The starting design is a 64-residue minibinder that rests two helices against a largely helical patch of a NUDIX hydrolase from Microbacterium, with its N-terminal loop lying along a neighboring strand.

Target sequence: MANGKRVLAAGGVVWRREADEIELLLVHRKKFRDVSFPKGKLDPGETYAEAAVREIEEETGIRAHLGPSLGTVKYHLPSGRHKVVQYWSVAASPEAIAASTFSPNKEIEALEWVALDDARHRLSYPIDLEVLAAFEQLVDAGGLETFPVVLMRHAKADSAPVDSERPLSRRGREQAAANVGTLSAFGVRRILASTALRCQQTVAPLADALGRRVHLSDEISQDAFERGEDDVQAVVSRRVAKRKPAVICSHAPVLMGLMEALADATGTTAASELRAAASLRPGSFTVVHVRPGGRILAIETHTPYDERRPA

Starting binder: MIDFEFYYKFGGRQMLKMIEKYSKDKKFLERILKMLKEHLKINPENKEQIEKLIKKVEEFLKKL

Backbone model:
Amino acid sequence: MANGKRVLAAGGVVWRREADEIELLLVHRKKFRDVSFPKGKLDPGETYAEAAVREIEEETGIRAHLGPSLGTVKYHLPSGRHKVVQYWSVAASPEAIAASTFSPNKEIEALEWVALDDARHRLSYPIDLEVLAAFEQLVDAGGLETFPVVLMRHAKADSAPVDSERPLSRRGREQAAANVGTLSAFGVRRILASTALRCQQTVAPLADALGRRVHLSDEISQDAFERGEDDVQAVVSRRVAKRKPAVICSHAPVLMGLMEALADATGTTAASELRAAASLRPGSFTVVHVRPGGRILAIETHTPYDERRPA
Amino acid sequence: MIDFEFYYKFGGRQMLKMIEKYSKDKKFLERILKMLKEHLKINPENKEQIEKLIKKVEEFLKKL
């Protein structure tokens, strides 16, 4: 009874830039003859981010990565159950659009690209207009073309005689594995980690899944921090200059410095929200959405291990 | 576990911002008014929030 009270779903506002205009992808459902943003229910054990990517691909044929969050919509279904839907901004590259294998089916009759200024006249439901409003605010803030810099705390580690050689615990290995789908949903491509074994092990499942190497940095290690030899500014400035999706896995005492360096490198005032987002539990991470050549636009913190295991 | 909770109920800040932003778009205001009135019929628990939005839309429509 209590465990079945909520219906969890995720989706996105899939957008493209066509002839200098923003267009949004709407789905036409056959049964209800309605027009909405793509979304669907979470599978068992899935995170919202994973579900968003999967449902967008299933309903539109577009394989894409999540941009900034558009927030969570909550409402009651006619059955009395609570529905919770998380939405993201999702850029559809020309390559992803061309690769789509979408065809009309029993659920989705058609796909429609509409100009941003027409979307409010096409959407069938007030809930989708709430999401559209959030998307328009993101557009006004210049936040459509962003890249993620992910700041991650290593997963739970066991003790060892030499600190840098502490391995992940069993739970830590589970936390590391749990992160892969959500990190992949945000399109992480570059993987940086402290030289400490626990940081290497935390990102290893992601590296294996992506077929990418891990770039080790002593400048963000616990040992370097304790010696006063850490150089978070150099690491962060390089990532901001490269403008490519990246994850930086480090330690609790280093993460605040990494966030402050990211704020400095982007000309962003380090407000309490940014500082709070640097205070991470083991195995959790904050996705920092950065405007190329500009400021931090948005942040979101994820703990996939806990998200998959509701209390 | 940190996220921005998008206010989902009718009467949220996002819906009000949308109505204010497009306060000169008569076709949109007429459409959203119809939607809000229909939603009020099936969502009485949010009556106050929905009625406030309806009143706001009607105010803008009178100015057009």
């Amino acid at each position: 009874m209590a465990n079945g009270k909520r219906v969890l779903a995720a989706g996105g506002v899939v957008w493209r830039r066509e002839a200098d205009e923003i267009e949004l992808l709407l789905v036409h459902r056959k049964k209800f003859r309605d027009v909405s943003f793509p979304k669907g229910k979470l599978d068992p054990g899935e995170t919202y981010a994973e579900a968003a990517v999967r449902e967008i691909e299933e309903e539109t044929g577009i394989r894409a990565h999540l941009g900034p969050s558009l927030g969570t919509v909550k409402y009651h279904l006619p059955s009395g159950r609570h529905k919770v839907v998380q939405y993201w901004s999702v850029a559809a590259s020309p390559e992803a659009i061309a690769a789509s294998t979408f065809s009309p089916n029993k659920e989705i009759e058609a796909l429609e690209w509409v100009a941003l200024d027409d979307a409010r006249h096409r959407l069938s439901y007030p809930i989708d207009l709430e999401v559209l409003a959030a998307f328009e605010q993101l557009v006004d803030a210049g936040g459509l073309e962003t890249f993620p810099v992910v700041l991650m705390r290593h997963a739970k580690a066991d003790s060892a005689p030499v600190d840098s050689e502490r391995p992940l615990s069993r739970r830590g290995r589970e936390q590391a594995a749990a992160n892969v789908g959500t990190l992949s949903a945000f399109g992480v491509r570059r993987i940086l980690a402290s030289t400490a074994l626990r940081c290497q092990q935390t990102v290893a499942p992601l590296a294996d899944a992506l077929g990418r190497r891990v770039h080790l940095s002593d400048e963000i290690s616990q040992d370097a921090f304790e010696r006063g030899e850490d150089d978070v500014q150099a690491v962060v400035s390089r990532r901001v200059a490269k403008r490519k999706p990246a994850v930086i896995c480090s330690h609790a005492p280093v993460l605040m410095g990494l966030m402050e360096a990211l704020a400095d490198a982007t000309g962003t005032t380090a407000a309490s929200e940014l500082r709070a987002a640097a205070s991470l539990r083991p195995g959790s991470f904050t996705v920092v959405h950065v405007r190329p050549g500009g400021r931090i636009l948005a942040i979101e913190t994820h703990t996939p291990y806990d998200e998959r295991r509701p209390a | 576990m940190i996220d921005f909770e998008f206010y989902y109920k009718f009467g949220g800040r996002q819906m009000l911002k949308m109505i204010e932003k497009y306060s000169k778009d008569k076709k949109f205001l007429e459409r959203i008014l119809k939607m809000l009135k229909e939603h009020l019929k099936i969502n009485p628990e949010n009556k106050e929030q929905i009625e406030k939005l309806i009143k706001k839309v009607e105010e803008f429509l009178k100015k057009l």

The binder's M15, M18, F28, I32 and M35 cover a nonpolar surface formed by the target's P126, L129, L132 and A133. Around it, the binder's K21, Y22 and D25 make polar contacts with target residues including R120 and E136.

All structures and changes in binding described here are a model's predictions, not experimental observations. Each step mutates the best design so far, called the current lead, and is compared with it.

## Step 1: F6W/K27H/M35Q

What does F6W/K27H/M35Q do? The binder's F6, in the N-terminal loop, nestles among target residues including L70, V73 and V131. On helix 2, K27 touches the target's H121, and M35 its S124, P126 and L129.

The variant scores below the starting design and is dropped. Q35 hydrogen-bonds to the target backbone at L123 and S124, but W6 and H27 find no lasting contact, and the binder's F10 leaves the target's P126. Tryptophan may be too bulky here, though its effect is not isolated.

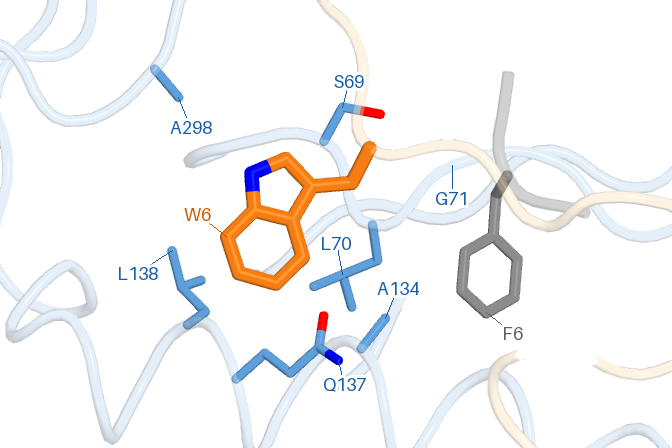
F6W near the target's L70, G71 and A134, with the old binder laid onto the new pose, the old side chain gray, the new one orange and target residues blue. Each close-up shows one of several predicted models, with close polar atoms joined by dashes; the text counts only contacts that most of the models share.

## Step 2: E45N

The binder's loop residue E45 hydrogen-bonds to the target's H76. How does E45N, which removes its charge, compare?

Predicted affinity is about the same, so the starting design stays. N45 rests against H76 and hydrogen-bonds to the target's L77 backbone, apparently an even trade.

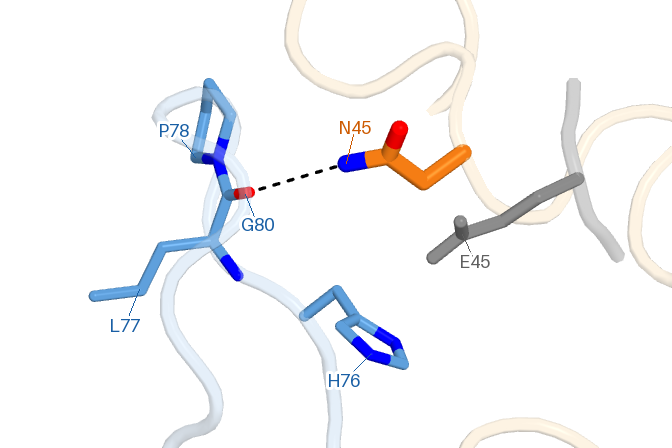
E45N beside the target's H76, L77 and P78.

## Step 3: Y8W/M15R/E45T

What comes of Y8W/M15R/E45T? The binder's Y8 lies along the target strand from V73 to Y75, M15 on helix 1 contacts the target's P126 and E130, and E45 bonds to its H76.

This variant is far less likely to bind, by the model, and is discarded. It cannot be placed reliably, so contacts offer no explanation. Arginine's charge beside a nonpolar surface is one possible cause.

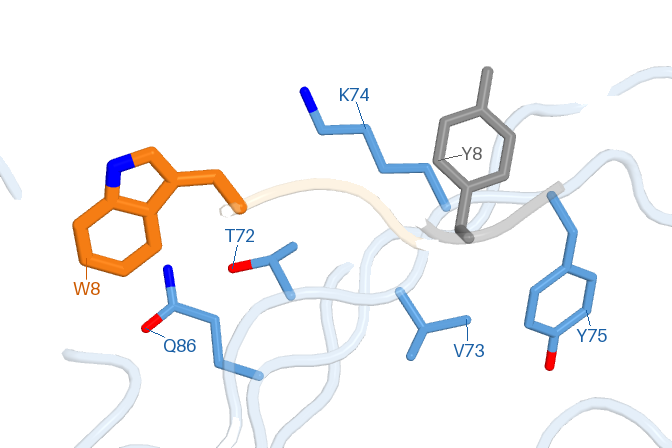
Y8W near the target's V73, K74 and Y75, with the variant laid onto the earlier design's pose.

## Step 4: I32P

Within the binder's helix 2, I32 touches the target's L129. What is the effect of I32P?

The mutation is computed to be strongly unfavorable, and I32 stays. No trustworthy bound arrangement emerges. Proline lacks the amide hydrogen that helical bonding requires, so it probably distorts a helix carrying much of the interface.

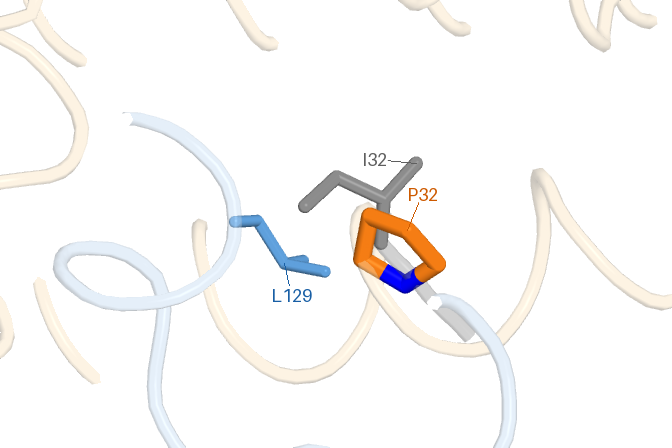
I32P and the target's L129, with the variant superimposed on the earlier design's pose.

## Step 5: M15A

How does the design respond to M15A? The binder's M15 lies against the target's P126 and E130, with a backbone hydrogen bond to the latter.

Predicted affinity decreases, and the mutation is not kept. A15 only grazes E130, suggesting that a methyl group is too short to cover this surface.

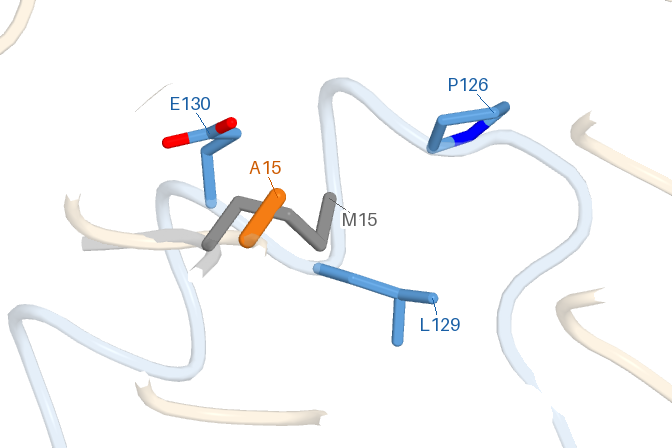
M15A facing the target's P126, L129 and E130.

## Step 6: M15L

What about M15L, which replaces the same methionine over the target's P126 and E130 with a branched side chain?

This is a better predicted binder and becomes the current lead. L15 contacts the target's L129 and E130 and retains the backbone hydrogen bond, while the binder's F6 loses the target's A134. Leucine plausibly supplies the nonpolar bulk that alanine lacks, with less flexibility than methionine.

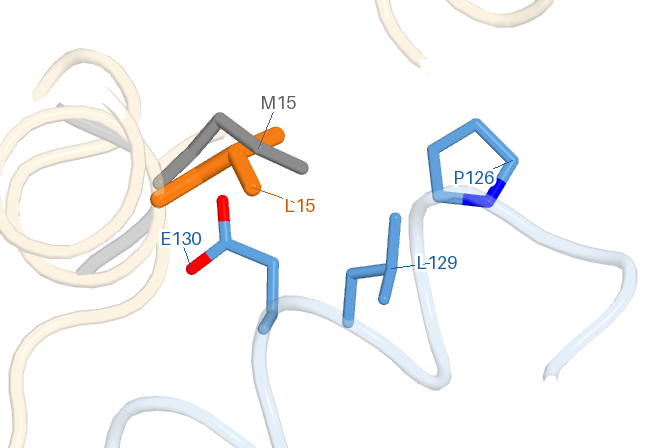
M15L with the target's P126, L129 and E130.

## Step 7: Y22V

On the binder's helix 1, Y22 leans on the target's R120 and E136 and hydrogen-bonds to E136. Where does Y22V leave the design?

It scores far below the current lead and is rejected. V22 reaches only R120. The binder's K21 loses its salt bridge to E136 and M18 leaves the target's L129, although Q14 gains the target's A133. Tyrosine's long ring and hydroxyl seem to secure this edge in a way valine cannot.

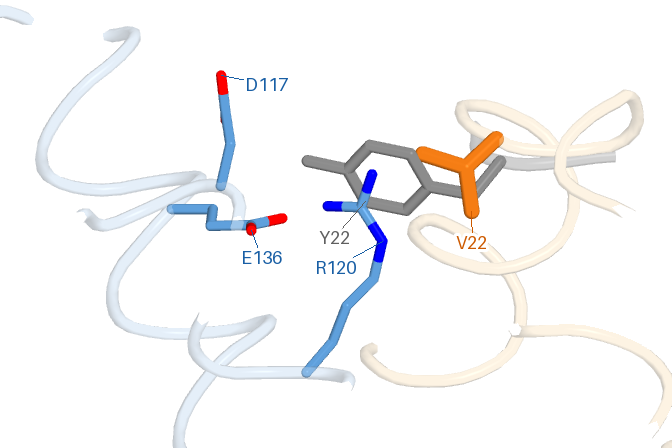
Y22V among the target's D117, R120 and E136.

## Step 8: M1R/I2G/F6S/K27H

How does M1R/I2G/F6S/K27H fare? In the binder's N-terminal loop, M1 touches the target's I296 and I299, I2 its L138 and A141, and F6 its G71 and T72. The binder's K27 now just brushes the target's H121.

The variant scores about level with the current lead and is not adopted. The mutated loop residues keep only faint contacts, while H27 hydrogen-bonds to H121 and the binder's K9 meets the target's K74. Either the lost nonpolar contacts matter little or the gains offset them.

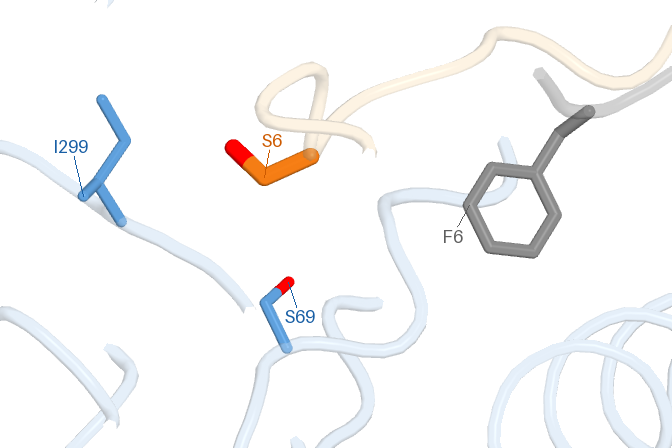
F6S near the target's S69 and I299, with the old binder overlaid on the new pose.

## Step 9: Y7E/R31K/M35Q

What follows from Y7E/R31K/M35Q? The binder's loop residue Y7 has no regular partner. On helix 2, R31 hydrogen-bonds to the target backbone at R120 and L123, and M35 covers the target's Y125, P126 and L129.

Predicted affinity increases, and all three mutations are carried forward. E7 stays free of the target, K31 meets the target's H121 and L123 backbone, and Q35 bonds to its backbone at L123 and S124 while touching P126. The binder's I2, G12 and I32 also gain contacts. Glutamine's amide may suit these exposed backbone groups, but M35Q also appears in the unfavorable step 1, so it cannot take the credit alone.

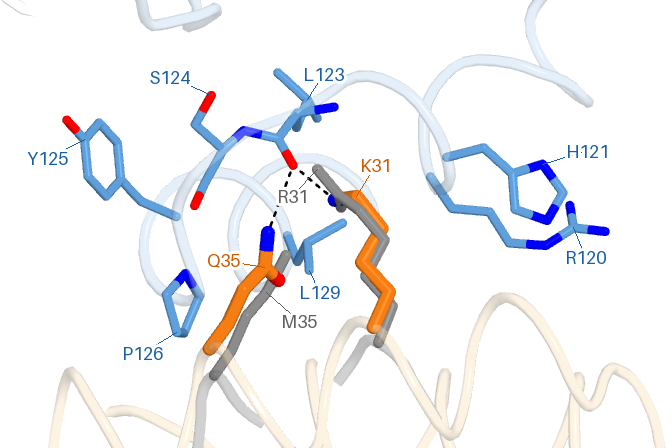
M35Q and R31K along the target's H121, L123, S124 and P126.

## Step 10: D3H/E5Q/G12Y/F28L

What happens with D3H/E5Q/G12Y/F28L? The binder's loop residues D3 and E5 only skim the target, and the G12 backbone bonds to the target's E130. F28, on helix 2, sits against the target's R120 and L129.

The result is a far poorer predicted binder and is set aside. Without a dependable pose, the cause is uncertain. The loop may need glycine's flexibility, or leucine may not fill the space of the phenyl ring.

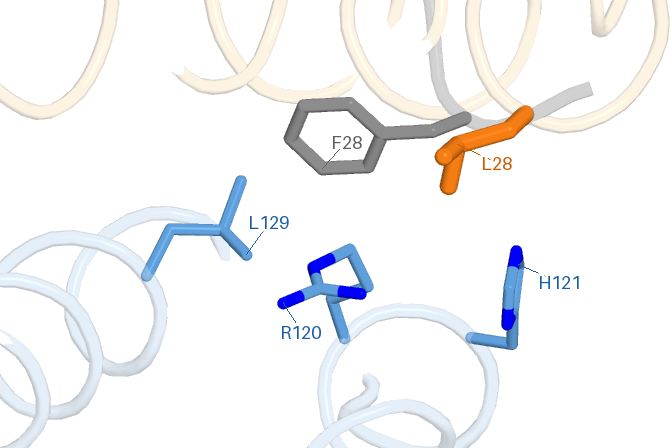
F28L next to the target's R120, H121 and L129.

## Step 11: F4N/G11D/Q14A/H39F

How does F4N/G11D/Q14A/H39F compare? In the binder's N-terminal loop, F4 contacts the target's L138 and G11 grazes its E130. Q14 on helix 1 touches E130 and bonds to the target's Q137, while H39 on helix 2 meets its P126 and I127.

The combination is computed to be favorable and becomes the current lead. F39 adds the target's Y75 to histidine's contacts, and the binder's I42 and N43 now reach the target's P78 and H76. This broader coverage may outweigh the apparent costs: the binder's M1 and N4 lose contacts, A14 makes very little, and D11 puts a negative charge near E130. No single mutation is isolated.

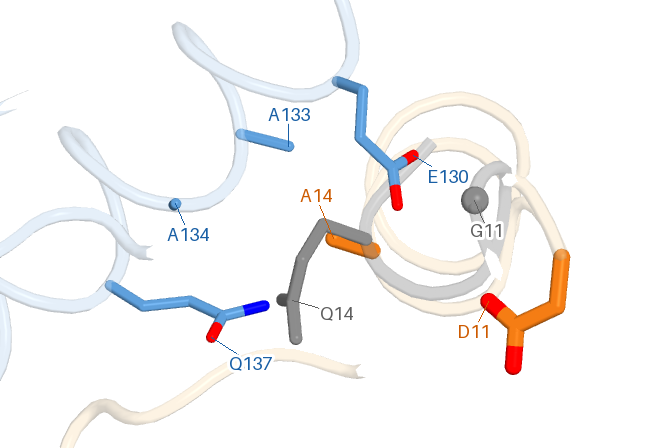
Q14A and G11D near the target's E130, A133 and Q137.

## Step 12: N4Y/A14S/F28L/E45W

What does N4Y/A14S/F28L/E45W bring? The binder's N4 has no settled contact and A14 only light ones, while F28 spans the target's R120 and L129, and E45 rests on its H76.

Predicted affinity decreases sharply, so the current lead stands. The binder shifts, and its K21 and Y22 lose the target's E136. Y4 remains unengaged, S14 bonds to the target's Q137, and W45 stays on H76. L28 touches the target's R120 and H121 but misses L129. F28L is shared with step 10, making it a suspect, though an unproven one.

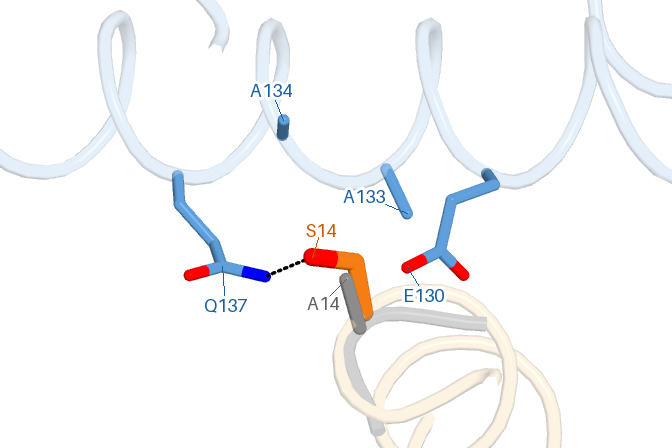
A14S beside the target's E130, A133 and Q137.

## Step 13: I2F/E7N/Y22N/F39L

What is the effect of I2F/E7N/Y22N/F39L? The binder's I2 and E7 lack stable partners. Y22 bridges the target's R120 and E136, and F39 covers its Y75, P126 and I127.

By the model, this variant is much less likely to bind, and it is dropped. In a shifted pose, F2 finds the target's L274 and I296, and N7 stays free. N22 bonds to R120 but misses E136, and L39 misses Y75. The binder also loses its K21 salt bridge and F10's backbone bond to the target's K74. Losing Y22 probably contributes, as in step 7.

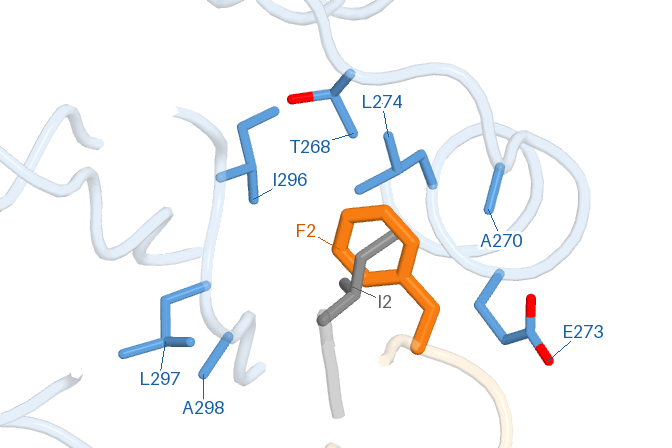
I2F near the target's L274, I296 and L297.

## Step 14: E5D

The binder's loop residue E5 makes no consistent contact with the target. What does shortening it with E5D do?

Predicted affinity is essentially unchanged, and E5 is retained. D5 is equally unengaged and carries the same charge, which likely explains the result.

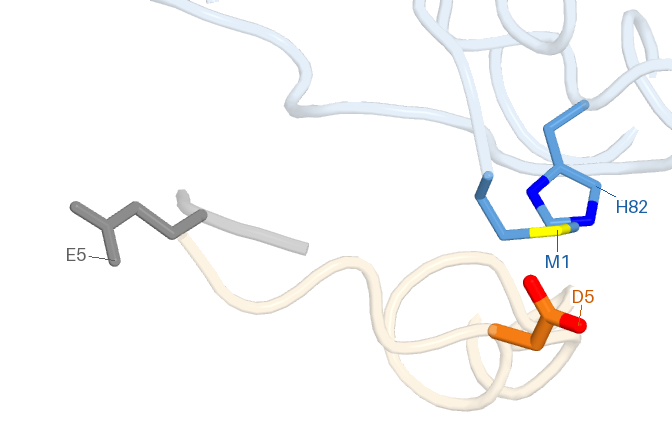
E5D with the target's M1 and H82, the old binder laid onto the new pose.

## The resulting design

The best design overall comes from step 11 and carries F4N/Y7E/G11D/Q14A/M15L/R31K/M35Q/H39F. It scores far above the starting design, with a confidently predicted interface.

Final binder: MIDNEFEYKFDGRALLKMIEKYSKDKKFLEKILKQLKEFLKINPENKEQIEKLIKKVEEFLKKL

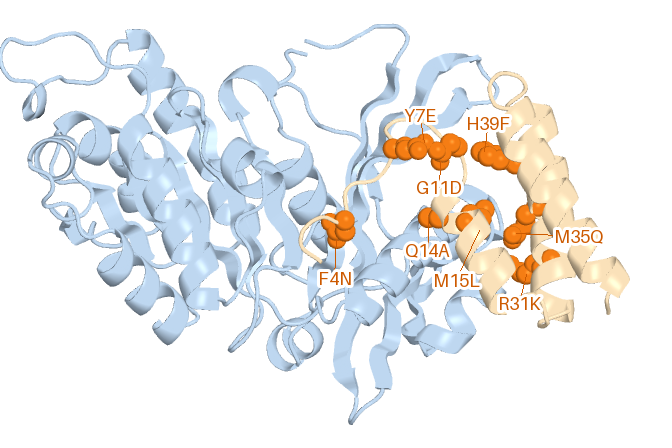
The whole final complex, with the target pale blue, the binder pale orange and side chains that differ from the start as orange spheres.

The predictions favor nonpolar coverage of the target's P126, L129, L132 and A133, supplied by the binder's L15, M18, F28, I32 and L36. At binder position 15, leucine does better than methionine, and alanine worse. At the charged rim, they favor tyrosine at binder position 22, spanning the target's R120 and E136 and flanked by salt bridges from K21 and D25.

On weaker evidence, from combined mutations, they favor hydrogen-bond donors at binder positions 31 and 35, facing the target backbone at L123 and S124, and phenylalanine at 39, reaching the target's Y75. The binder's first few residues appear more tolerant. The changes to avoid are proline within helix 2, small side chains at 15 or 22 and, less certainly, arginine at 15 or leucine in place of F28.